The target is the IrrE N-terminal-like domain-containing protein from Weissella.

Target sequence (residues written without a prefix): MDFSELEERIDTQINAAGIGMVYEELEPYDPDIVFIREGKHPLIVINALSATGIPVVARKAHELSHVLDGDGSARSYTFSIGFKNSAERIANRGMVWRLAKIIYEDIPLENRNYYDFMNWFNLPSDFEAIVEESVRHA

Starting antibody Fv (H: for heavy, L: for light, each chain numbered sequentially): VH: EVQLVESGAEVKKPGSSVKVSCKASGGTSDSAAVSWVRQAPGQGLEWMGRINDELDIARYAQKFQGRVTITADESTSTAYMELSSLRSEDTAVYYCARPDPIPNPLALDYWGQGTTVTVSS VL: QSALTQPASVSGSLGQSVTISCTGTSSDFGGHARISWYQQHPGKAPNLMIYDTNRASGVSNRFSGSKSGNTASLTISGLQAEDEADYYCSSSGRNVLFVFGGGTKLTVL

Backbone model:
């Protein structure tokens, strides 16, 4: 999969949802952030210097999922690959779903390999169940 | 539509400082950042730096590092640029500019009218 | 990082086309770098014309932007008298710092 094309597709979804997005140079392990702003468009801040090893398109899809799938209870969320709280579980499921829907839209089920998906996005084993489910049903 | 209104022209002596303001009006403070760009007489555009409104993080061009401070006051929708240790070559028009974060997160969509700063002895 | 390189001046006749080039390094054009074009009439603030390869709101379709390798191009077709102005390219990259080109004075003959 060409990540440039995938990223263009995700960027289009972000723009269509009325979400602003900027890049900033933060510390290498500082997370990306989405601000849920009352009376303003939500704003995603992508760390241009990220050293997390997770591709930027996945990190964008995660923040997008906070906006689209979340309940809006917090003023901001940070990128995390953890499943410790409901907001991050929802965002990580949404991230995987949105990426899989794009990647596999024209790929028959018998030709899908969810381990490839996990390797492409450098996802830890905690993701296996939601990745398998999302790849099968995309 | 967002309008950016800058403070008035200034005449300064070498070694002093100038602080230019940039107030957003006619819209929301929906932009992600405020940049400052200057233009000396007969010269090109020169980006000085930017502040991200939400993070309160400023970034400066290397040429101005140590002499420029960019700040923002969200409560008044106003950004400021202060340039210290002024010299005659700092004589220029100083613009503020803001992106439209959708879809142009780093392009400079909106510009102030410019503030003329003259540094002379 | 040096300024982006533009020709100092270009000219074209009414109704013709002109292309203004903007050349930089791989860091100016790589990654998430976006190349923009600004028009500036004398005594006025710059106006955003092109963001990446898209026209800014309200900009005539006579203006088009393209990018290939480390060179971006602004093409103005059907030249009109009001197109006479200074034109600047800019780049923002993964480090999110702006850099402008030196500017190009367009004369319409």
């Amino acid at each position: 999969m060409d990540f440039s094309e995938l990223e263009e597709r995700i960027d289009t979804q972000i723009n269509a949802a009325g979400i602003g997005m900027v890049y900033e140079e933060l510390e290498p392990y500082d997370p990306d952030i989405v601000f849920i702003r009352e009376g303003k468009h939500p704003l995603i801040v992508i760390n241009a210097l990220s050293a997390t090893g997770i591709p930027v398109v996945a990190r964008k899809a995660h923040e997008l999922s906070h906006v689209l799938d979340g309940d809006g209870s917090a003023r901001s969320y940070t990128f995390s690959i953890g499943f410790k709280n409901s907001a991050e579980r929802i965002a990580n499921r949404g991230m995987v779903w949105r990426l899989a829907k794009i990647i596999y839209e024209d790929i028959p089920l018998e030709n899908r390999n969810y381990y490839d998906f996990m390797n492409w996005f450098n996802l830890p084993s905690d993701f296996e169940a939601i990745v398998e489910e999302s790849v099968r049903h995309a | 539509e967002v309008q950016l209104v800058e403070s008035g022209a200034e005449v300064k002596k070498p070694g002093s400082s100038v602080k230019v303001s940039c107030k957003a009006s006619g819209g929301t403070s929906d932009s992600a950042a405020v940049s400052w760009v200057r233009q000396a007489p007969g010269q090109g555009l020169e980006w000085m730096g930017r502040i991200n409104d939400e993070l309160d993080i400023a970034r400066y061009a290397q040429k101005f590092q140590g002499r420029v401070t960019i700040t923002a006051d969200e409560s008044t929708s106003t950004a400021y640029m202060e340039l210290s240790s002024l010299r005659s070559e700092d004589t220029a028009v100083y613009y503020c500019a803001r992106p439209d974060p959708i879809p142009n997160p780093l392009a400079l969509d909106y510009w102030g009218q410019g503030t003329t700063v003259t540094v002379s002895s | 990082q040096s300024a982006l390189t533009q020709p100092a001046s270009v000219s074209g006749s009414l109704g013709q086309s002109v292309t203004i080039s903007c050349t930089g390094t791989s860091s100016d054009f790589g990654g998430h770098a976006r190349i923009s074009w600004y028009q500036q009439h004398p005594g006025k603030a710059p106006n955003l014309m092109i963001y990446d390869t898209n026209r800014a709101s309200g900009v005539s379709n006579r203006f088009s932007g393209s990018k290939s390798g480390n060179t971006a191009s602004l093409t103005i077709s059907g030249l009109q008298a009001e197109d006479e102005a200074d034109y600047y390219c800019s780049s923002s990259g993964r480090n999110v710092l702006f850099v402008f080109g030196g500017g190009t004075k367009l004369t319409v003959l």

All structures and outcomes here are computed predictions rather than measurements, so real binding may differ.

The first candidate, H:E54D with L:R34Y, scores about level with the start. In CDR-H2, the shorter aspartate keeps the salt bridge to R37 and still lies against F35 and L43, so little changes chemically. Neither residue at L:34 in CDR-L1 makes steady contact with the target. The starting design stays.

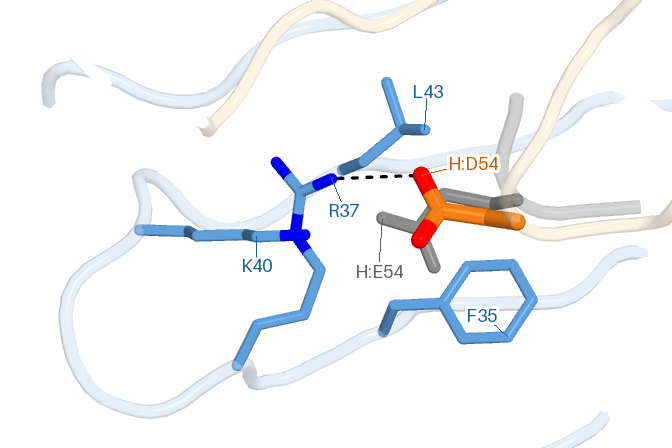
H:E54D near F35, R37 and L43, with the old side chain gray, the new one orange and target residues blue. The close-ups each come from a single predicted structure, whose polar contacts are dashed; the text counts only contacts that most of the models share.

Combining H:N52L, H:E54V and L:G31R scores above the start. In CDR-H2, H:N52 rests only against E24, whereas leucine also reaches the nonpolar V22 and V45. H:V54 gives up the R37 salt bridge but keeps F35 and L43. In CDR-L1, L:R31 hydrogen-bonds to S4, where glycine had no steady contact. Wider hydrophobic coverage is a plausible reason for the gain, though no replacement is isolated. All three carry forward.

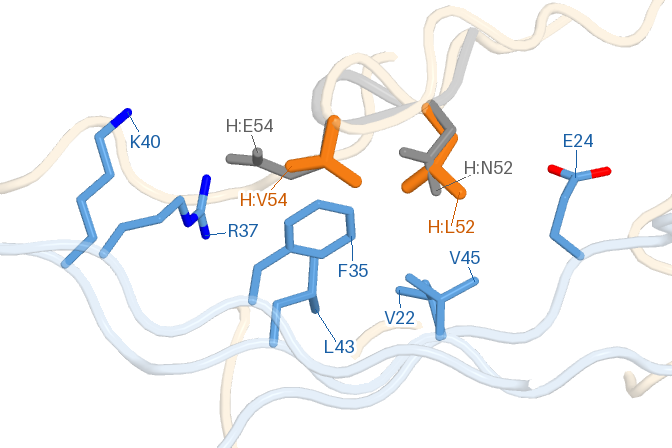
H:E54V and H:N52L with target V22, E24, F35, R37, L43 and V45.

The set H:L52F, L:R31K and L:V96I is strongly disfavored by the calculation relative to the best design so far. Phenylalanine keeps V22 and E24 but loses V45, and nearby H:V54 comes off L43, suggesting that the ring fits awkwardly. L:K31 retains only the hydrogen bond to S4. In CDR-L3, isoleucine loses valine's contacts with Y23, E24 and E25, so either chain could be responsible.

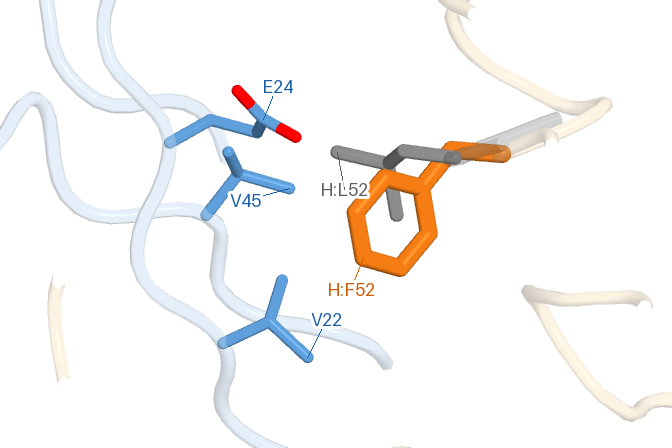
H:L52F beside target V22, E24 and V45.

With H:V54I, H:R59Y and L:N95I, the candidate scores below the best design so far. H:I54 holds F35 but not L43. In CDR-H2, H:R59 forms a salt bridge with E24 and a hydrogen bond to the E25 backbone, while tyrosine merely brushes E25. These losses apparently outweigh the new packing of L:I95, in CDR-L3, against Y23 and A48.

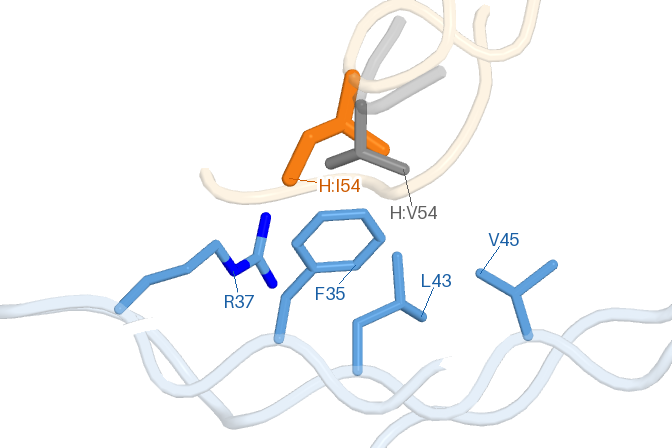
H:V54I among target F35, R37, L43 and V45.

A candidate carrying H:D30T, H:P101A and L:R31H is inferior by the score. In CDR-H1, H:D30 lies against K40 and hydrogen-bonds to the side chain and backbone of H41. Threonine just sits against H41, and the missing polar interactions may be the cost. H:101 in CDR-H3 only skims the target either way, and L:H31 trades a hydrogen bond to S4 for one to E7.

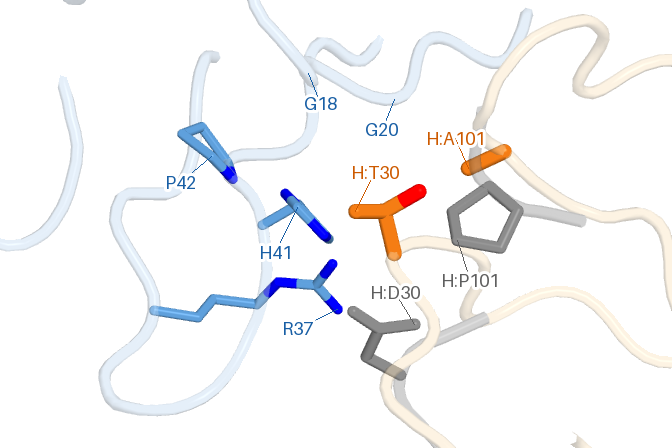
H:D30T and H:P101A near target G20, R37 and H41, with the old binder laid onto the new pose.

Pairing H:I57T with L:V96G leaves the score about unchanged. In CDR-H2, threonine turns packing against E24 into a hydrogen bond. Glycine gives up the contacts of L:V96 with Y23, E24 and E25, but L:N95 settles against E25, and H:R59 moves its salt bridge from E24 to E25. The exchanges may simply cancel, and neither replacement is kept.

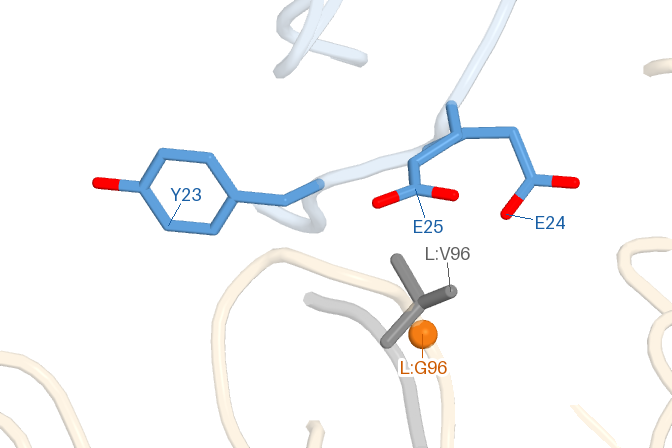
L:V96G beside target Y23, E24 and E25.

H:R50V alone scores far below the best design so far. This CDR-H2 arginine forms a salt bridge with E24, which a short, uncharged valine cannot supply. The new complex cannot be modelled reliably, so its contacts are unknown, but the result suggests that the charge pair helps anchor the antibody.

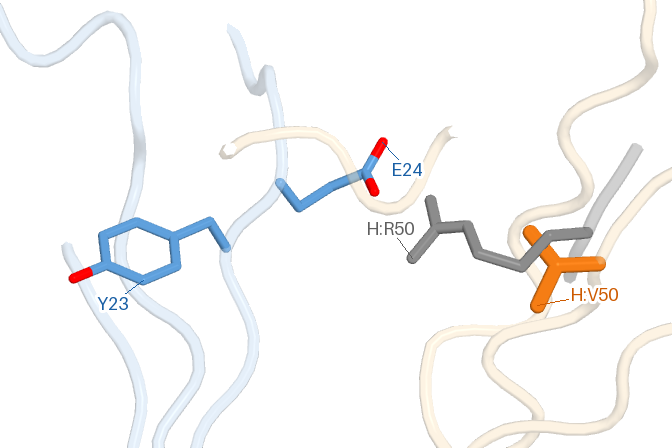
H:R50V with target Y23 and E24.

Together, H:D30A, H:I102R and L:R94Y are heavily disfavored by the calculation. Alanine removes the hydrogen bonds to H41. In CDR-H3, H:I102 nestles against G18, I19 and H41, whereas the long, charged arginine only grazes N15 and G20. In CDR-L3, L:Y94 gains packing with Y23 and A48 and a hydrogen bond to the A48 backbone, while L:V96 leaves E24 and E25. The losses around H41 are a likely contributor.

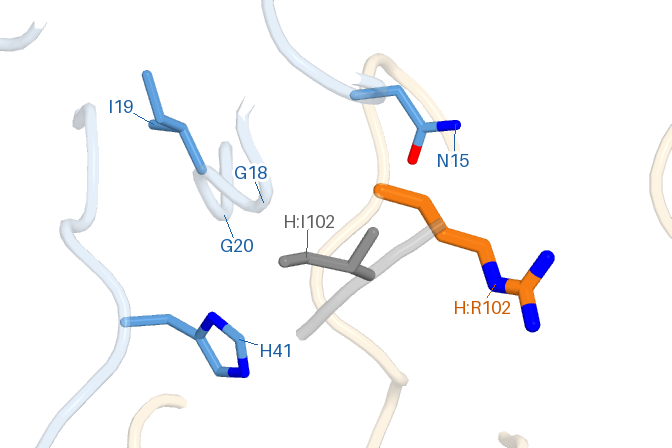
H:I102R near target N15, G18, I19, G20 and H41.

The single replacement H:A33V scores far above the best design so far and carries forward. Alanine at this CDR-H1 position has no steady target contact, valine makes only a glancing one with V22, and neighboring H:A32 loses L43. The contacts do not explain so large a gain. The branched side chain might fill space or steady the loop, but that is conjecture.

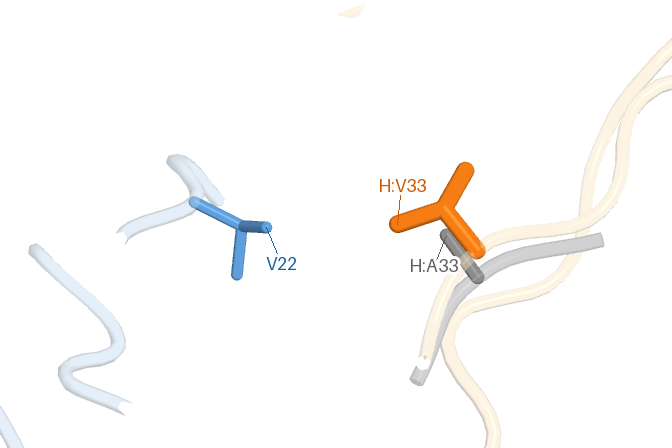
H:A33V beside target V22.

On that background, H:I102L makes no appreciable difference to the score and is not kept. Leucine covers G18, I19 and H41 just as isoleucine does, so this patch seems to accept either branching pattern in an aliphatic side chain of this size.

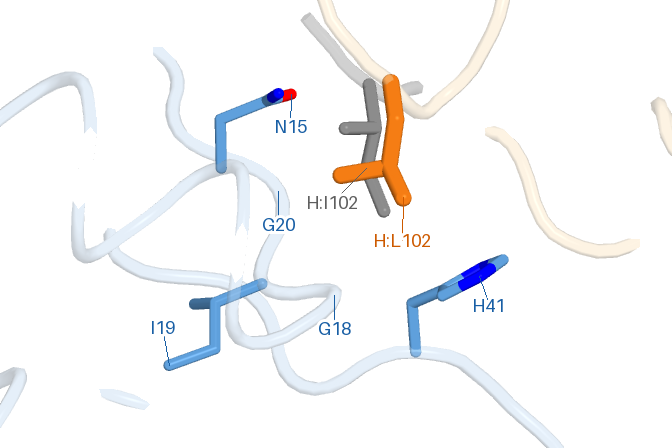
H:I102L with target G18, I19 and H41.

L:V96T roughly ties with the best design so far, so valine stays. In this background valine leans on Y23 alone, and the similarly shaped but more polar threonine loosens that contact. It appears to contribute little.

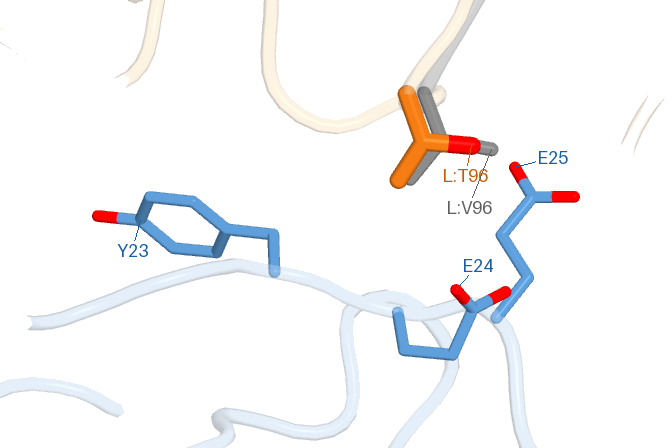
L:V96T near target Y23, E24 and E25.

The pair H:R50G and H:L52D is far inferior by the score. Glycine removes the salt bridge from H:50 to E24. Aspartate gives up leucine's contacts with V22 and V45 and puts a negative charge next to E24. That glutamate thus loses a partner and gains a probable repulsion, which new contacts from H:R59 and L:N95 to E25 do not seem to offset.

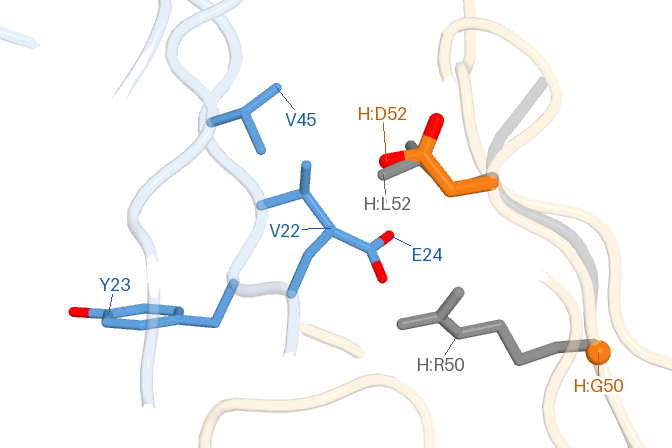
H:L52D and H:R50G with target V22, Y23, E24 and V45.

Introducing H:R59E and H:I102H puts the score far below that of the best design so far. The charge reversal exchanges arginine's bonds to E24 and the E25 backbone for a carboxylate close to both acidic residues, and H:I57 also leaves E24. Histidine keeps G18 and hydrogen-bonds to the N15 backbone but abandons I19 and H41. Repulsion and poorer packing could both matter.

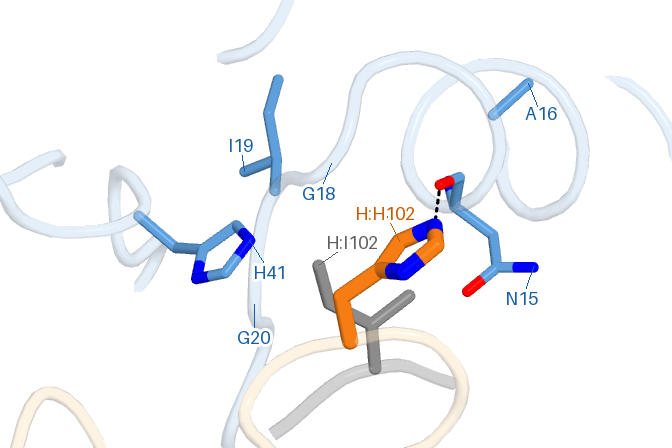
H:I102H among target N15, G18, I19 and H41.

H:P101L with H:P103T, both in CDR-H3, is favored by the calculation, and both carry forward. H:P101 only skims G20 and M21, whereas leucine rests against V22. H:T103 loses proline's faint contact with N15, but the H:I102 backbone now hydrogen-bonds to that residue. L:V96 also reaches V22, while H:D30 loses a backbone hydrogen bond to R37. Added nonpolar contact may help, as may freeing the loop from its rigid prolines, but the effects cannot be separated.

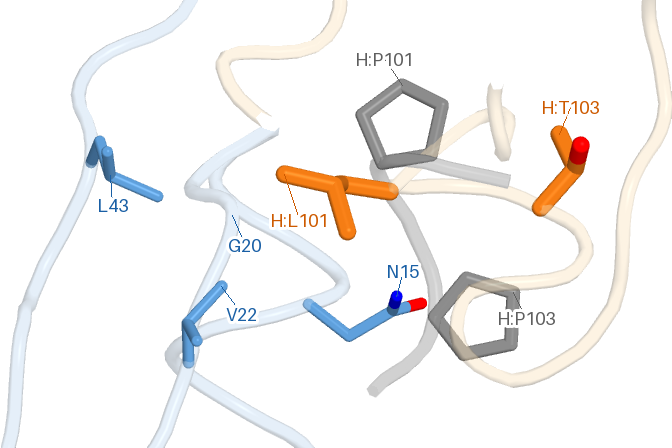
H:P101L and H:P103T near target N15, G20, V22 and L43.

The candidate with H:V54E and L:R31Y scores below the best design so far. Glutamate regains the R37 salt bridge while keeping F35 and L43. Tyrosine hydrogen-bonds to E7 and the S4 backbone, where arginine by now only brushes S4. However, H:L55 loses V45, H:L101 shifts from V22 to G20, and H:I102 loses I19. The added polar bonds seem to be worth less than the lost hydrophobic packing.

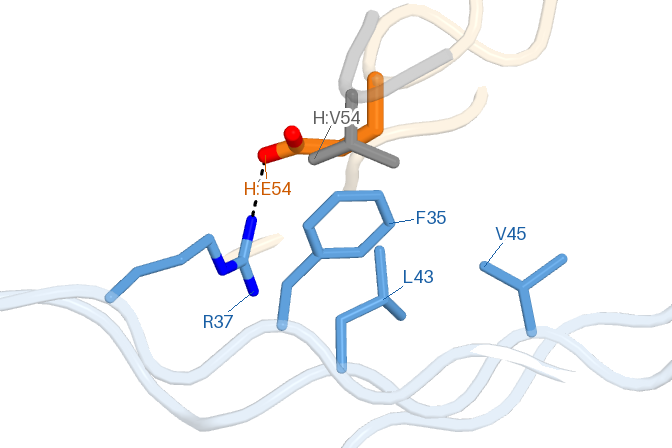
H:V54E beside target F35, R37, L43 and V45.

H:R50N by itself is disfavored by the calculation. The shorter, neutral asparagine loses the E24 salt bridge and finds no steady contact. Farther away, H:I102 comes off I19, and L:R94 loses its D11 salt bridge and its backbone hydrogen bond with Y23. This fits the idea that H:R50 helps position the wider interface.

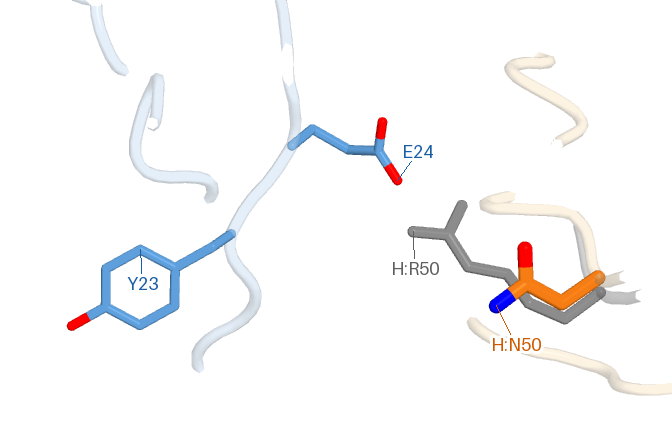
H:R50N near target Y23 and E24.

The best design overall carries H:A33V, H:N52L, H:E54V, H:P101L, H:P103T and L:G31R. It scores far above the start, and its interface is predicted with confidence.

Its sequence is: VH: EVQLVESGAEVKKPGSSVKVSCKASGGTSDSAVVSWVRQAPGQGLEWMGRILDVLDIARYAQKFQGRVTITADESTSTAYMELSSLRSEDTAVYYCARPDLITNPLALDYWGQGTTVTVSS VL: QSALTQPASVSGSLGQSVTISCTGTSSDFGRHARISWYQQHPGKAPNLMIYDTNRASGVSNRFSGSKSGNTASLTISGLQAEDEADYYCSSSGRNVLFVFGGGTKLTVL

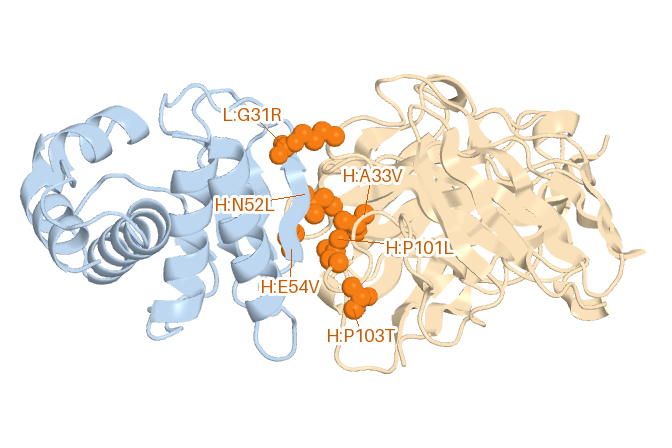
The whole final complex, with the target pale blue, the binder pale orange and side chains that differ from the start as orange spheres.

For this target, the predictions favor positive charge facing E24 and E25. H:R50 and H:R59 both pair with E24, and every candidate that replaces either scores lower, though only H:50 is tested alone. Other charge pairs in the final model join H:D30 to K40, framework H:E74 to R37 and K40, and L:R94 to E7 and D11.

The predictions also favor medium-sized aliphatic side chains over the target's strands: leucine at H:52 and H:55 against V45, valine at H:54 against F35 and L43, and leucine at H:101 against V22. Isoleucine or leucine at H:102 suits the loop residues G18, I19 and H41. Valine at H:33 gives the clearest individual gain despite minimal contact, while L:96 tolerates threonine.

The changes to avoid are removing H:R50 and, judging from combined replacements, placing acids at H:52 or H:59, an aromatic ring at H:52, arginine or histidine at H:102, or small neutral residues at H:30. An extra salt bridge or hydrogen bond is not expected to improve binding if the hydrophobic packing is lost along the way.